A site that mixes nonpolar and charged side chains poses a double problem: a binder must cover the greasy surface without burying a charge that has no partner. Here the site belongs to a DUF4174 domain-containing protein from Haliscomenobacter sp., and the binder is a helical miniprotein of 85 residues.

Target: MHMLHYNRSSSFHFIYFIALGVLGSSTLFAQQLDPYRWKNRVLLIFAPDLPDNRLVDQLSLLDAERAGLADRDLKVLVLTPKGNIEFSAADSRHLYEVYKVGKETFMVILIGKDGTAKLRTKQPIAPAVLFDTIDAMPMRQAEKKRK

Starting binder: DEYAERLEELLEEIEKELSKVKDIKDIEAFKKFRRIASFLLSHGLFEVFLAIFRKAIEEIKDEKEREELMKLLEEAEKILKEKKR

Predicted complex (target, then binder):
């Protein structure tokens, strides 16, 4: 499924990405995140229910920094124990197991482009903390030089 | 695709109906919703959008306006259910 404006695929091209990334030591990585590996950083937001106040607070903070998210290729994914359109109940359960998140727990996890967890907290994360963490990464430094 | 176009049209109608709600600027739930609605839609977080929208609609005092917006919400939920099939 695409974002609202992007659910309309104009054409389907067989674009083969040549993954030139150095394969570092892979730690735990959920297969459900494969589409983002080496392309995006991912912010996983686990919430016990969709109208969770902490979820709303986190999303409001991120909304204020849209340009910074885009500049760092940061995708935001929201998970609940029952699943959603993007992730079935089984896929959601697997993500909860992989990242060891309790079903009644609010949790925010930053996943680097290499697929490894970089930050983990039970409270909304300030965008400045997210950006400082990302900006200290070697891969981010290399991206900035190309820009 | 056709589902995305139907949903976009419905969200535009929702924005029109929201503009008619008296004193909407004084409803805190709608302030938060308005701020993040575009973010949610642009990131494909439709179910989050609808869940938060439902909570915000419940705080509208005018029953007629609340019922009209709830009808639009339920139609959007139906579109999402059809797509999941």
């Amino acid at each position: 499924m695409h974002m609202l404006h992007y659910n309309r695929s104009s054409s389907f091209h067989f674009i083969y990405f040549i993954a030139l990334g150095v394969l570092g030591s892979s730690t735990l990585f959920a297969q459900q995140l494969d589409p983002y590996r080496w392309k995006n950083r991912v912010l996983l937001i686990f919430a016990p229910d969709l109208p969770d106040n902490r979820l709303v607070d986190q999303l409001s903070l991120l909304d204020a920094e849209r340009a910074g998210l885009a500049d760092r290729d940061l995708k935001v994914l929201v998970l609940t124990p029952k699943g959603n359109i993007e992730f079935s109940a089984a896929d959601s359960r697997h993500l909860y197991e992989v990242y060891k998140v309790g079903k009644e727990t609010f949790m925010v996890i930053l996943i680097g482009k290499d697929g490894t967890a970089k930050l983990r907290t039970k409270q909304p994360i300030a965008p400045a903390v997210l950006f400082d963490t990302i900006d200290a990464m070697p891969m981010r430094q290399a991206e900035k030089k190309r820009k | 695709d056709e589902y995305a176009e139907r949903l976009e049209e419905l969200l535009e109608e929702i924005e029109k109906e929201l503009s008619k709600v008296k004193d909407i600027k004084d409803i805190e739930a709608f302030k938060k919703f308005r701020r993040i609605a575009s973010f949610l839609l642009s990131h494909g977080l439709f179910e989050v959008f609808l869940a938060i929208f439902r909570k915000a609609i419940e705080e509208i005092k005018d029953e007629k306006e609340r019922e009209e917006l709830m009808k639009l919400l339920e139609e959007a939920e139906k579109i999402l259910k059809e797509k999941k099939r």

All structures here are computed, and every statement about binding is a prediction from a modeled interface rather than a measurement. Each mutant is compared with the baseline, the best design so far. Swaps always refer to the binder.

At the start, the binder's second helix lies against a target helix bearing Val56, Leu59, Asp63 and Arg66. Its third helix reaches the target's strand residue Val78 and loop residues Leu50, Pro51 and Ile85.

## Mutant 1: S42M and E47N

S42M with E47N is predicted to weaken binding. In the baseline, binder Ser42 has no steady contact, while Glu47, in helix 3, packs against target Asn84 and Ile85 and hydrogen-bonds to the Ile85 backbone. The shorter, neutral asparagine may serve that loop less well, but the mutant has no reliable pose in which to check.

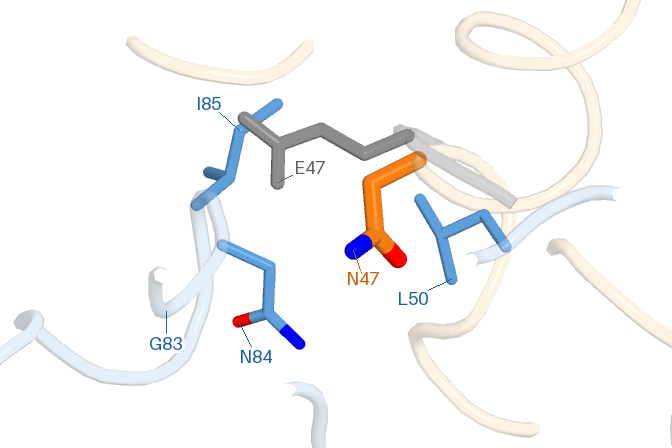
E47N near target Leu50, Asn84 and Ile85, with the old side chain gray, the new one orange and target residues blue. Each close-up shows one of several predicted models, with close polar atoms joined by dashes; the discussion ignores those that don't recur across predictions.

## Mutant 2: F39Y and K83N

Combining F39Y and K83N is expected to reduce affinity. Binder Phe39, in helix 2, touches target Leu59, Leu62, Asp63, Arg66 and Leu69, whereas Lys83, in helix 4, has no regular partner. Tyrosine adds a polar hydroxyl to the ring, but the mutant's placement is uncertain and neither swap can be singled out.

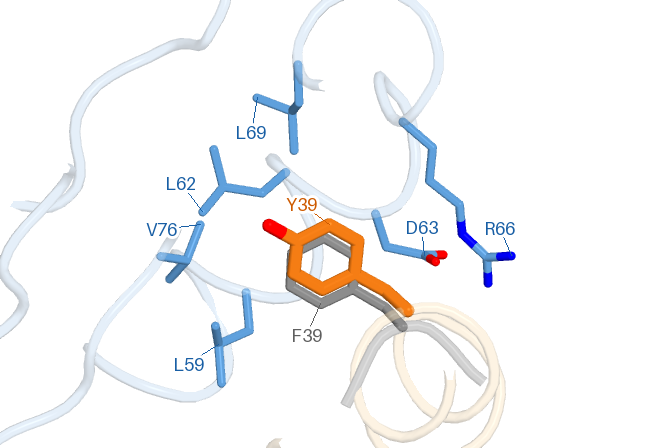
F39Y, overlaid on the earlier pose, among target Leu59, Leu62, Asp63, Arg66 and Leu69.

## Mutant 3: H43V

On its own, H43V is predicted to strengthen binding. Binder His43, in helix 2, has no steady contact, and the valine only grazes target Lys75 and Val76. The pose shifts, however: binder Glu47 gains target Leu50 and binder Val48 gains Leu59, while Lys32 and Ile36 lose contacts with the target helix. The smaller, nonpolar side chain may let the binder seat differently. H43V enters the baseline.

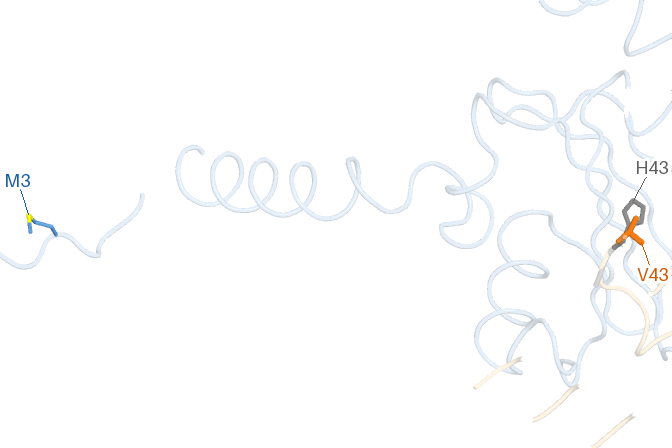
H43V with target Met3.

## Mutant 4: R35N and E47L

R35N plus E47L is expected to reduce affinity sharply. Binder Arg35, in helix 2, forms a salt bridge with target Asp63, and Glu47 hydrogen-bonds to the target's Ile85 backbone. Asparagine has no charge and a leucine side chain cannot hydrogen-bond, so both interactions are presumably lost, though no dependable pose emerges.

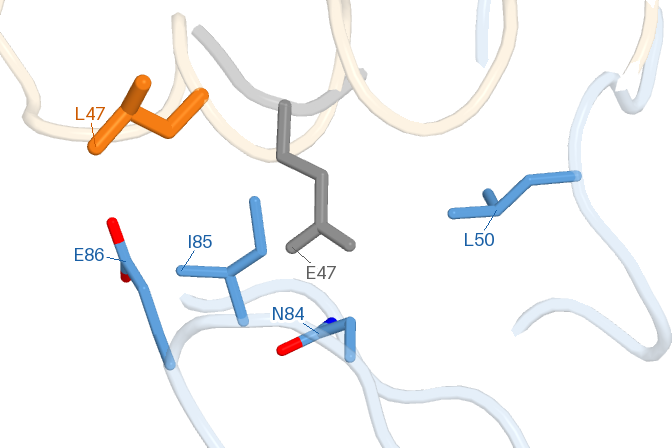
E47L near target Leu50, Asn84, Ile85 and Glu86.

## Mutant 5: L40F and K84M

Together, L40F and K84M are predicted to weaken binding greatly. Binder Leu40, in helix 2, rests on target Leu59, and Lys84, near the chain's end, packs on target Ile85 and pairs with Glu86. Methionine cannot keep that salt bridge, and phenylalanine may crowd the helix. Without a trustworthy pose, both ideas remain conjecture.

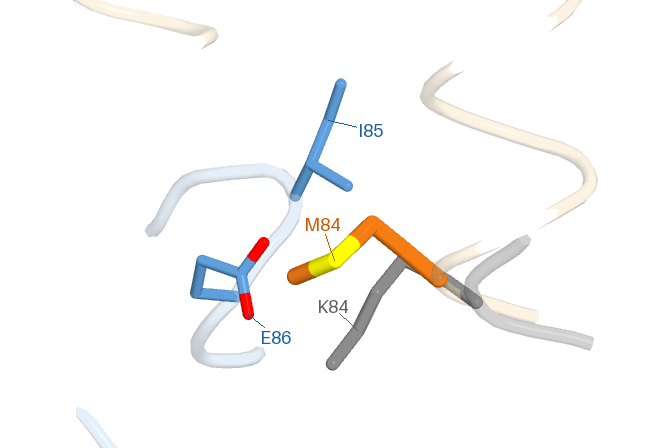
K84M, overlaid on the earlier pose, beside target Ile85 and Glu86.

## Mutant 6: L40F and V43Y

For L40F with V43Y, the expected drop in affinity is large. Rings replace binder Leu40, which meets target Leu59, and Val43, which skims Lys75 and Val76. The mutant cannot be placed with confidence, perhaps because two bulky groups on neighboring helical turns do not fit.

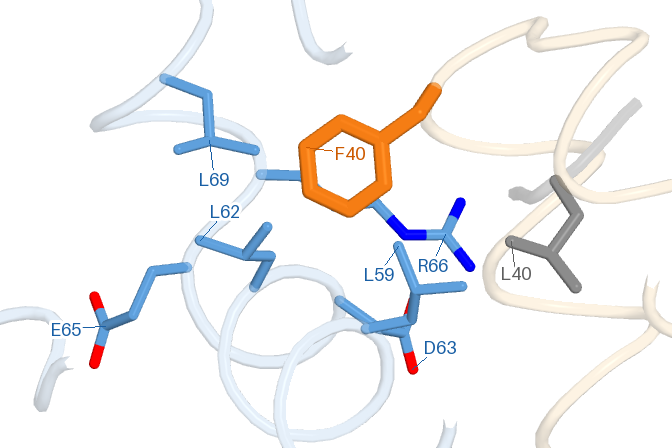
L40F, overlaid on the earlier pose, near target Leu59, Leu62, Asp63 and Arg66.

## Mutant 7: K32R and L40P

K32R and L40P give much weaker predicted binding. Neither lysine nor arginine at binder position 32 holds a steady contact. Pro40 gives up leucine's packing on target Leu59 and only brushes Arg66. The pose shifts, and binder Phe39 stops packing on target Leu62, Asp63 and Arg66. Proline, which lacks a backbone NH and disrupts helices, is the likelier cause.

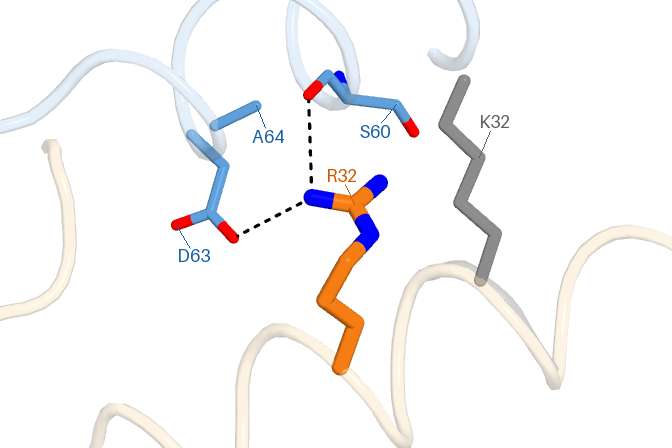
K32R near target Ser60, Asp63 and Ala64, with the old binder overlaid on the new pose.

## Mutant 8: S42E and K55R

S42E with K55R is expected to enhance affinity. Where serine had no partner, binder Glu42 forms a salt bridge with target Arg66. In helix 3, binder Arg55 keeps lysine's packing on target Pro51 and adds a salt bridge to Asp49. Matching charges on two sides of the site plausibly outweighs some lost packing by binder Leu40 and Glu47, though the swaps' shares are unknown. Both are carried forward.

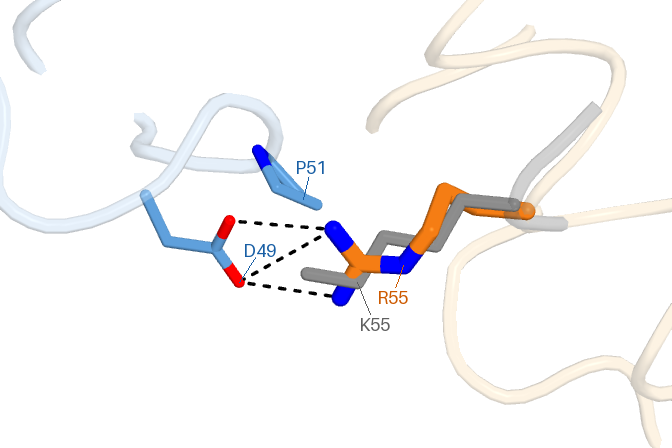
K55R beside target Asp49 and Pro51, with the old binder overlaid on the new pose.

## Mutant 9: F33V and F39Y

Pairing F33V with F39Y is predicted to strengthen binding. In helix 2, binder Phe33 covers target Leu55, Val56 and Leu59, but valine touches only Val56. Tyr39 keeps target Leu62, Asp63 and Arg66 and releases Leu59 and Leu69. Meanwhile binder Leu40 regains Leu59, and Glu47 regains Leu50 and Asn84.

Less bulk at position 33 may let the helices settle, and tyrosine's hydroxyl may suit the charged surroundings. F39Y also appeared in mutant 2, so its partner swap or the background evidently matters. Both swaps join the baseline.

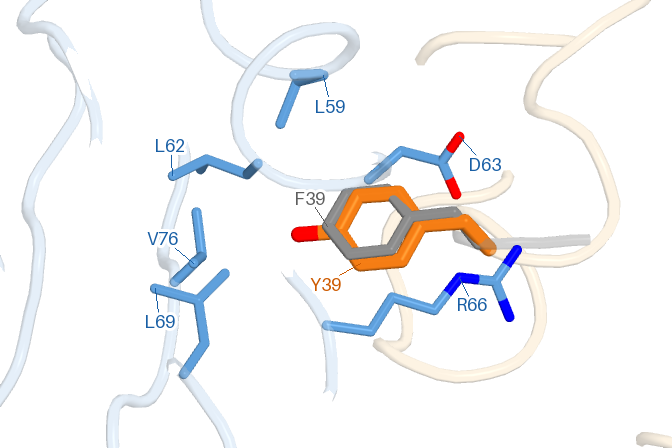
F39Y among target Leu59, Leu62, Asp63, Arg66 and Leu69.

## Mutant 10: E47D

E47D alone is expected to reduce affinity substantially. Binder Asp47 retains target Leu50, Ile85 and the backbone hydrogen bond, but loses Asn84. Elsewhere, the salt bridge from binder Arg55 to target Asp49 disappears, as does the packing of binder Lys81 on Ile85. The charge is unchanged, which suggests that glutamate's extra methylene provides necessary reach.

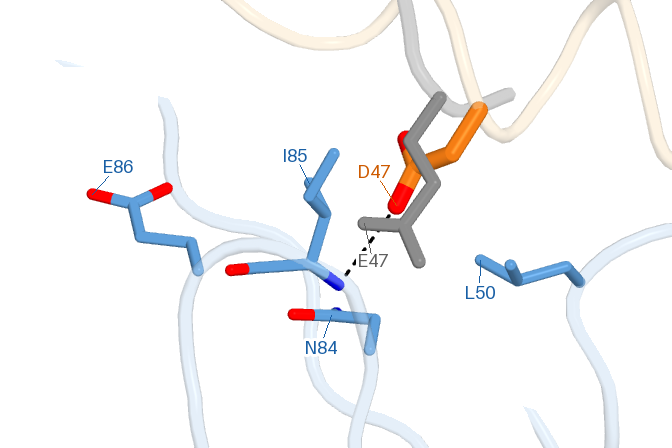
E47D near target Leu50, Asn84, Ile85 and Glu86.

## Mutant 11: Y39F and E47D

Y39F with E47D is predicted to weaken binding markedly. Binder Phe39 recovers target Leu59 and Leu69, while Asp47 loses Leu50. The pose shifts, breaking a salt bridge between binder Lys32 and target Asp57. Since E47D is costly alone, it could account for the result.

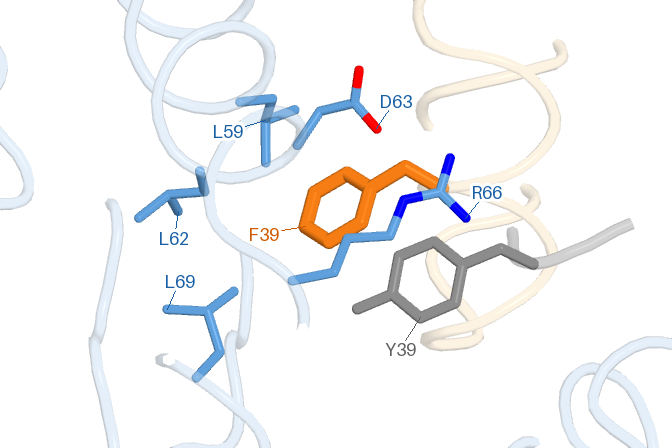
Y39F among target Leu59, Leu62, Asp63, Arg66 and Leu69, with the old binder overlaid on the new pose.

## Mutant 12: F46E and E47D

Lower affinity is expected from F46E plus E47D. Binder Phe46, in helix 3, has no steady target contact, and its replacement hardly reaches Ile85. Asp47 keeps only target Leu50, losing Asn84, Ile85 and the hydrogen bond. The penalty is smaller than for E47D alone, which the contacts do not explain.

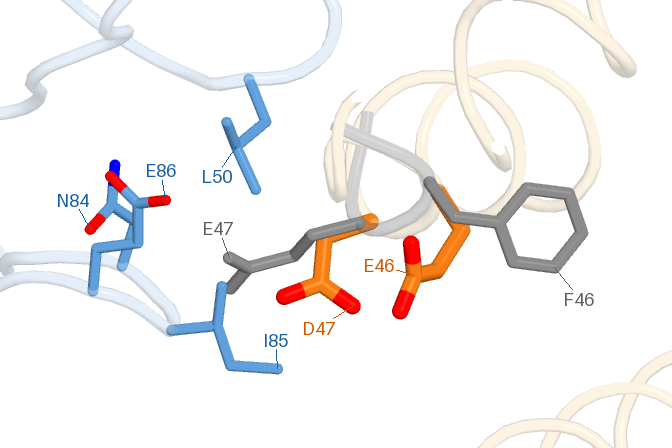
F46E and E47D near target Leu50, Asn84, Ile85 and Glu86.

## Mutant 13: Y39F and I60V

Y39F and I60V together are predicted to weaken binding. Binder Phe39 again adds target Leu59 and Leu69, while position 60, in a binder loop, stays off the interface. Broader packing thus brings no net benefit. The result hints that tyrosine suits this baseline, although I60V could act through the fold.

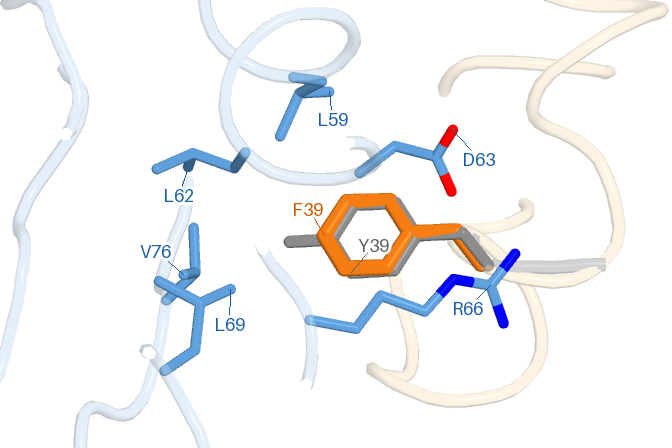
Y39F among target Leu59, Leu62, Asp63, Arg66 and Leu69.

## Mutant 14: F46E and K83A

F46E with K83A is expected to reduce affinity. Neither position holds a steady target contact before or after, yet binder Leu45 loses target Val76 and Arg55 loses its bridge to Asp49. The effect seems indirect, perhaps because Phe46 supports the binder's own packing.

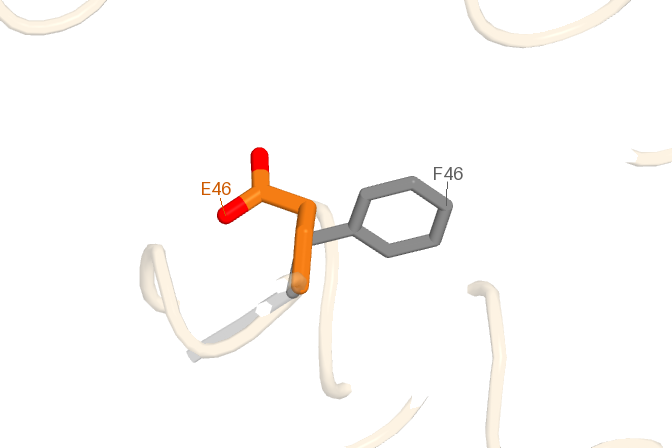
F46E, with no target residue close enough to draw.

## Mutant 15: S38G and F46E

With S38G and F46E, predicted binding is far weaker. Serine and glycine at binder position 38 both just graze target Arg66, and position 46 makes no steady contact. The interface changes little and does not explain the size of the loss. Glycine may loosen helix 2 while the missing ring unsettles helix 3.

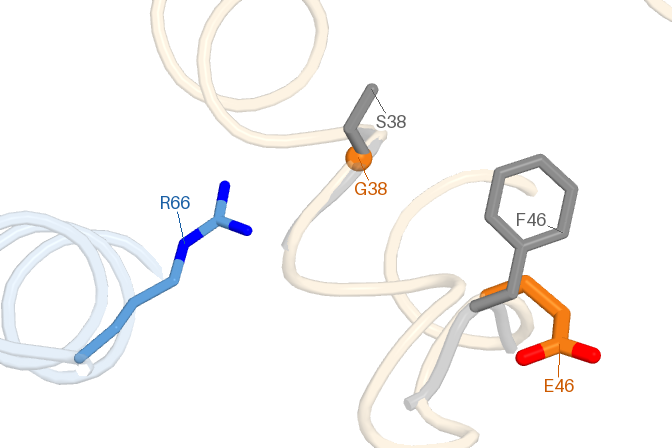
S38G and F46E with target Arg66.

## Mutant 16: D1S and K83A

D1S plus K83A is expected to leave affinity essentially unchanged, and the baseline stays. Neither the binder's first residue nor position 83 engages the target, before or after. This tolerance of K83A points to F46E as the probable liability in mutant 14.

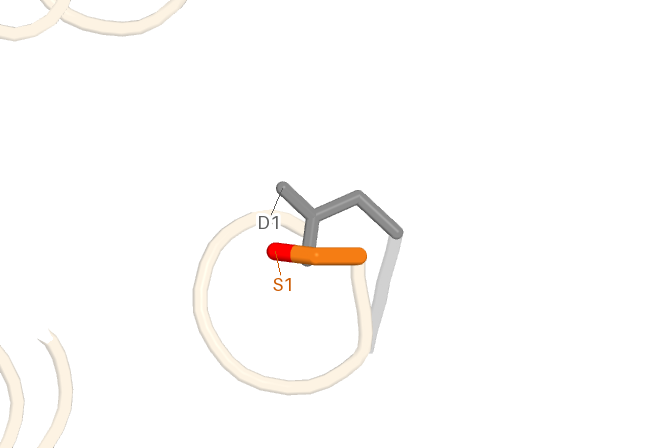
D1S, with no target residue close enough to draw.

## Mutant 17: I36M and L45F

I36M with L45F is predicted to weaken binding considerably. In helix 2, binder Met36 keeps isoleucine's contacts with target Leu59, Ser60 and Asp63 and adds Val56. In helix 3, Phe45 keeps leucine's contacts with target Val76 and Val78 and adds Leu77. Binder Arg55, however, loses its salt bridge to Asp49. The longer or bulkier side chains may touch more while fitting less well.

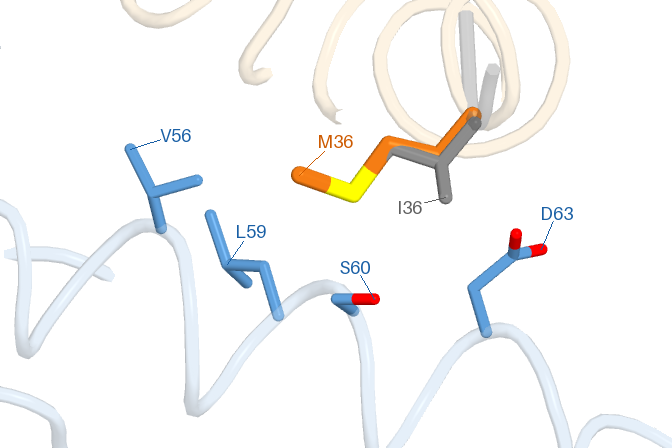
I36M against target Val56, Leu59, Ser60 and Asp63.

## Mutant 18: V33L and E47D

From V33L and E47D, a steep fall in affinity is expected. Binder Leu33 touches only target Val56, just as valine does. Asp47 keeps Ile85 but loses Leu50, Asn84 and the hydrogen bond. The shortened acid is again a sufficient explanation, leaving the effect of V33L unresolved.

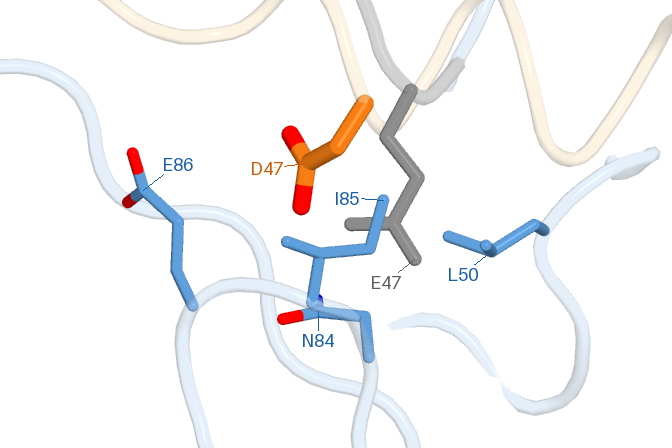
E47D near target Leu50, Asn84, Ile85 and Glu86.

## Mutant 19: I36A and L40F

I36A combined with L40F is predicted to weaken binding severely. Binder Ala36 keeps only target Asp63, losing Leu59 and Ser60, while Phe40 retains Leu59 and adds Asp63. The salt bridges from binder Glu42 and Arg55 both vanish. A larger neighbor apparently cannot make up for the trimmed isoleucine, and may itself disturb the fit.

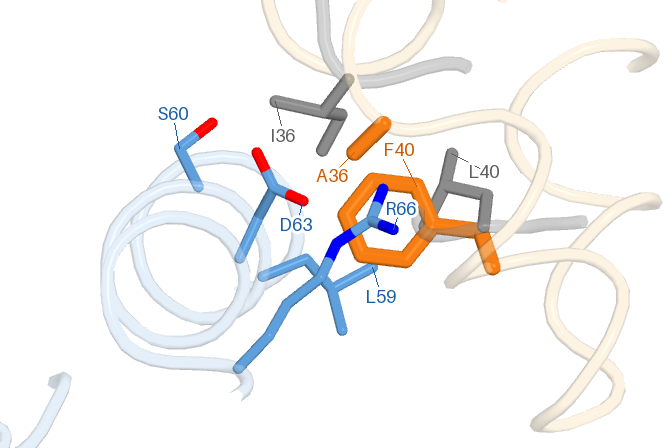
I36A and L40F near target Leu59, Ser60, Asp63 and Arg66.

## What the target asks of a binder

The best design overall is mutant 9, which carries F33V, F39Y, S42E, H43V and K55R. Its interface is modeled with confidence, and it is predicted to bind far more strongly than the starting design.

Final binder: DEYAERLEELLEEIEKELSKVKDIKDIEAFKKVRRIASYLLEVGLFEVFLAIFRRAIEEIKDEKEREELMKLLEEAEKILKEKKR

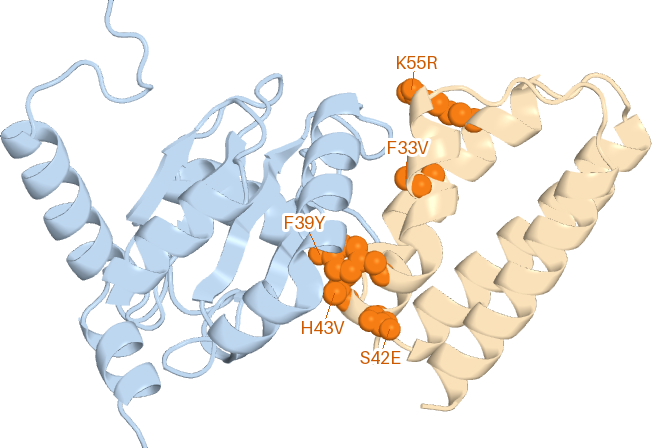
The final complex, with the target pale blue, the binder pale orange and side chains that differ from the start as orange spheres.

The predictions favor a center of moderately sized aliphatic side chains. Binder Val33, Ile36, Leu40 and Val48 cover the target helix around Val56 and Leu59, Leu45 meets target Val76 and Val78, and valine is preferred to histidine at position 43. Tyr39 lies where target Leu62 adjoins Asp63 and Arg66.

Around that center, they favor complementary charges: binder Glu42 for target Arg66, Arg55 for Asp49, and Lys32 for Asp57. The target's Ile85 loop calls for full-length glutamate at binder position 47, supported by Leu80, Lys81 and Lys84.

The clearest thing to avoid is shortening Glu47. Evidence from paired swaps also argues against new rings at positions 40, 43 and 45, alanine or methionine at 36, proline or glycine in helix 2, and an acid in place of Phe46. Throughout, the models favor side chains that fit and preserve the polar contacts over those that merely touch more of the target.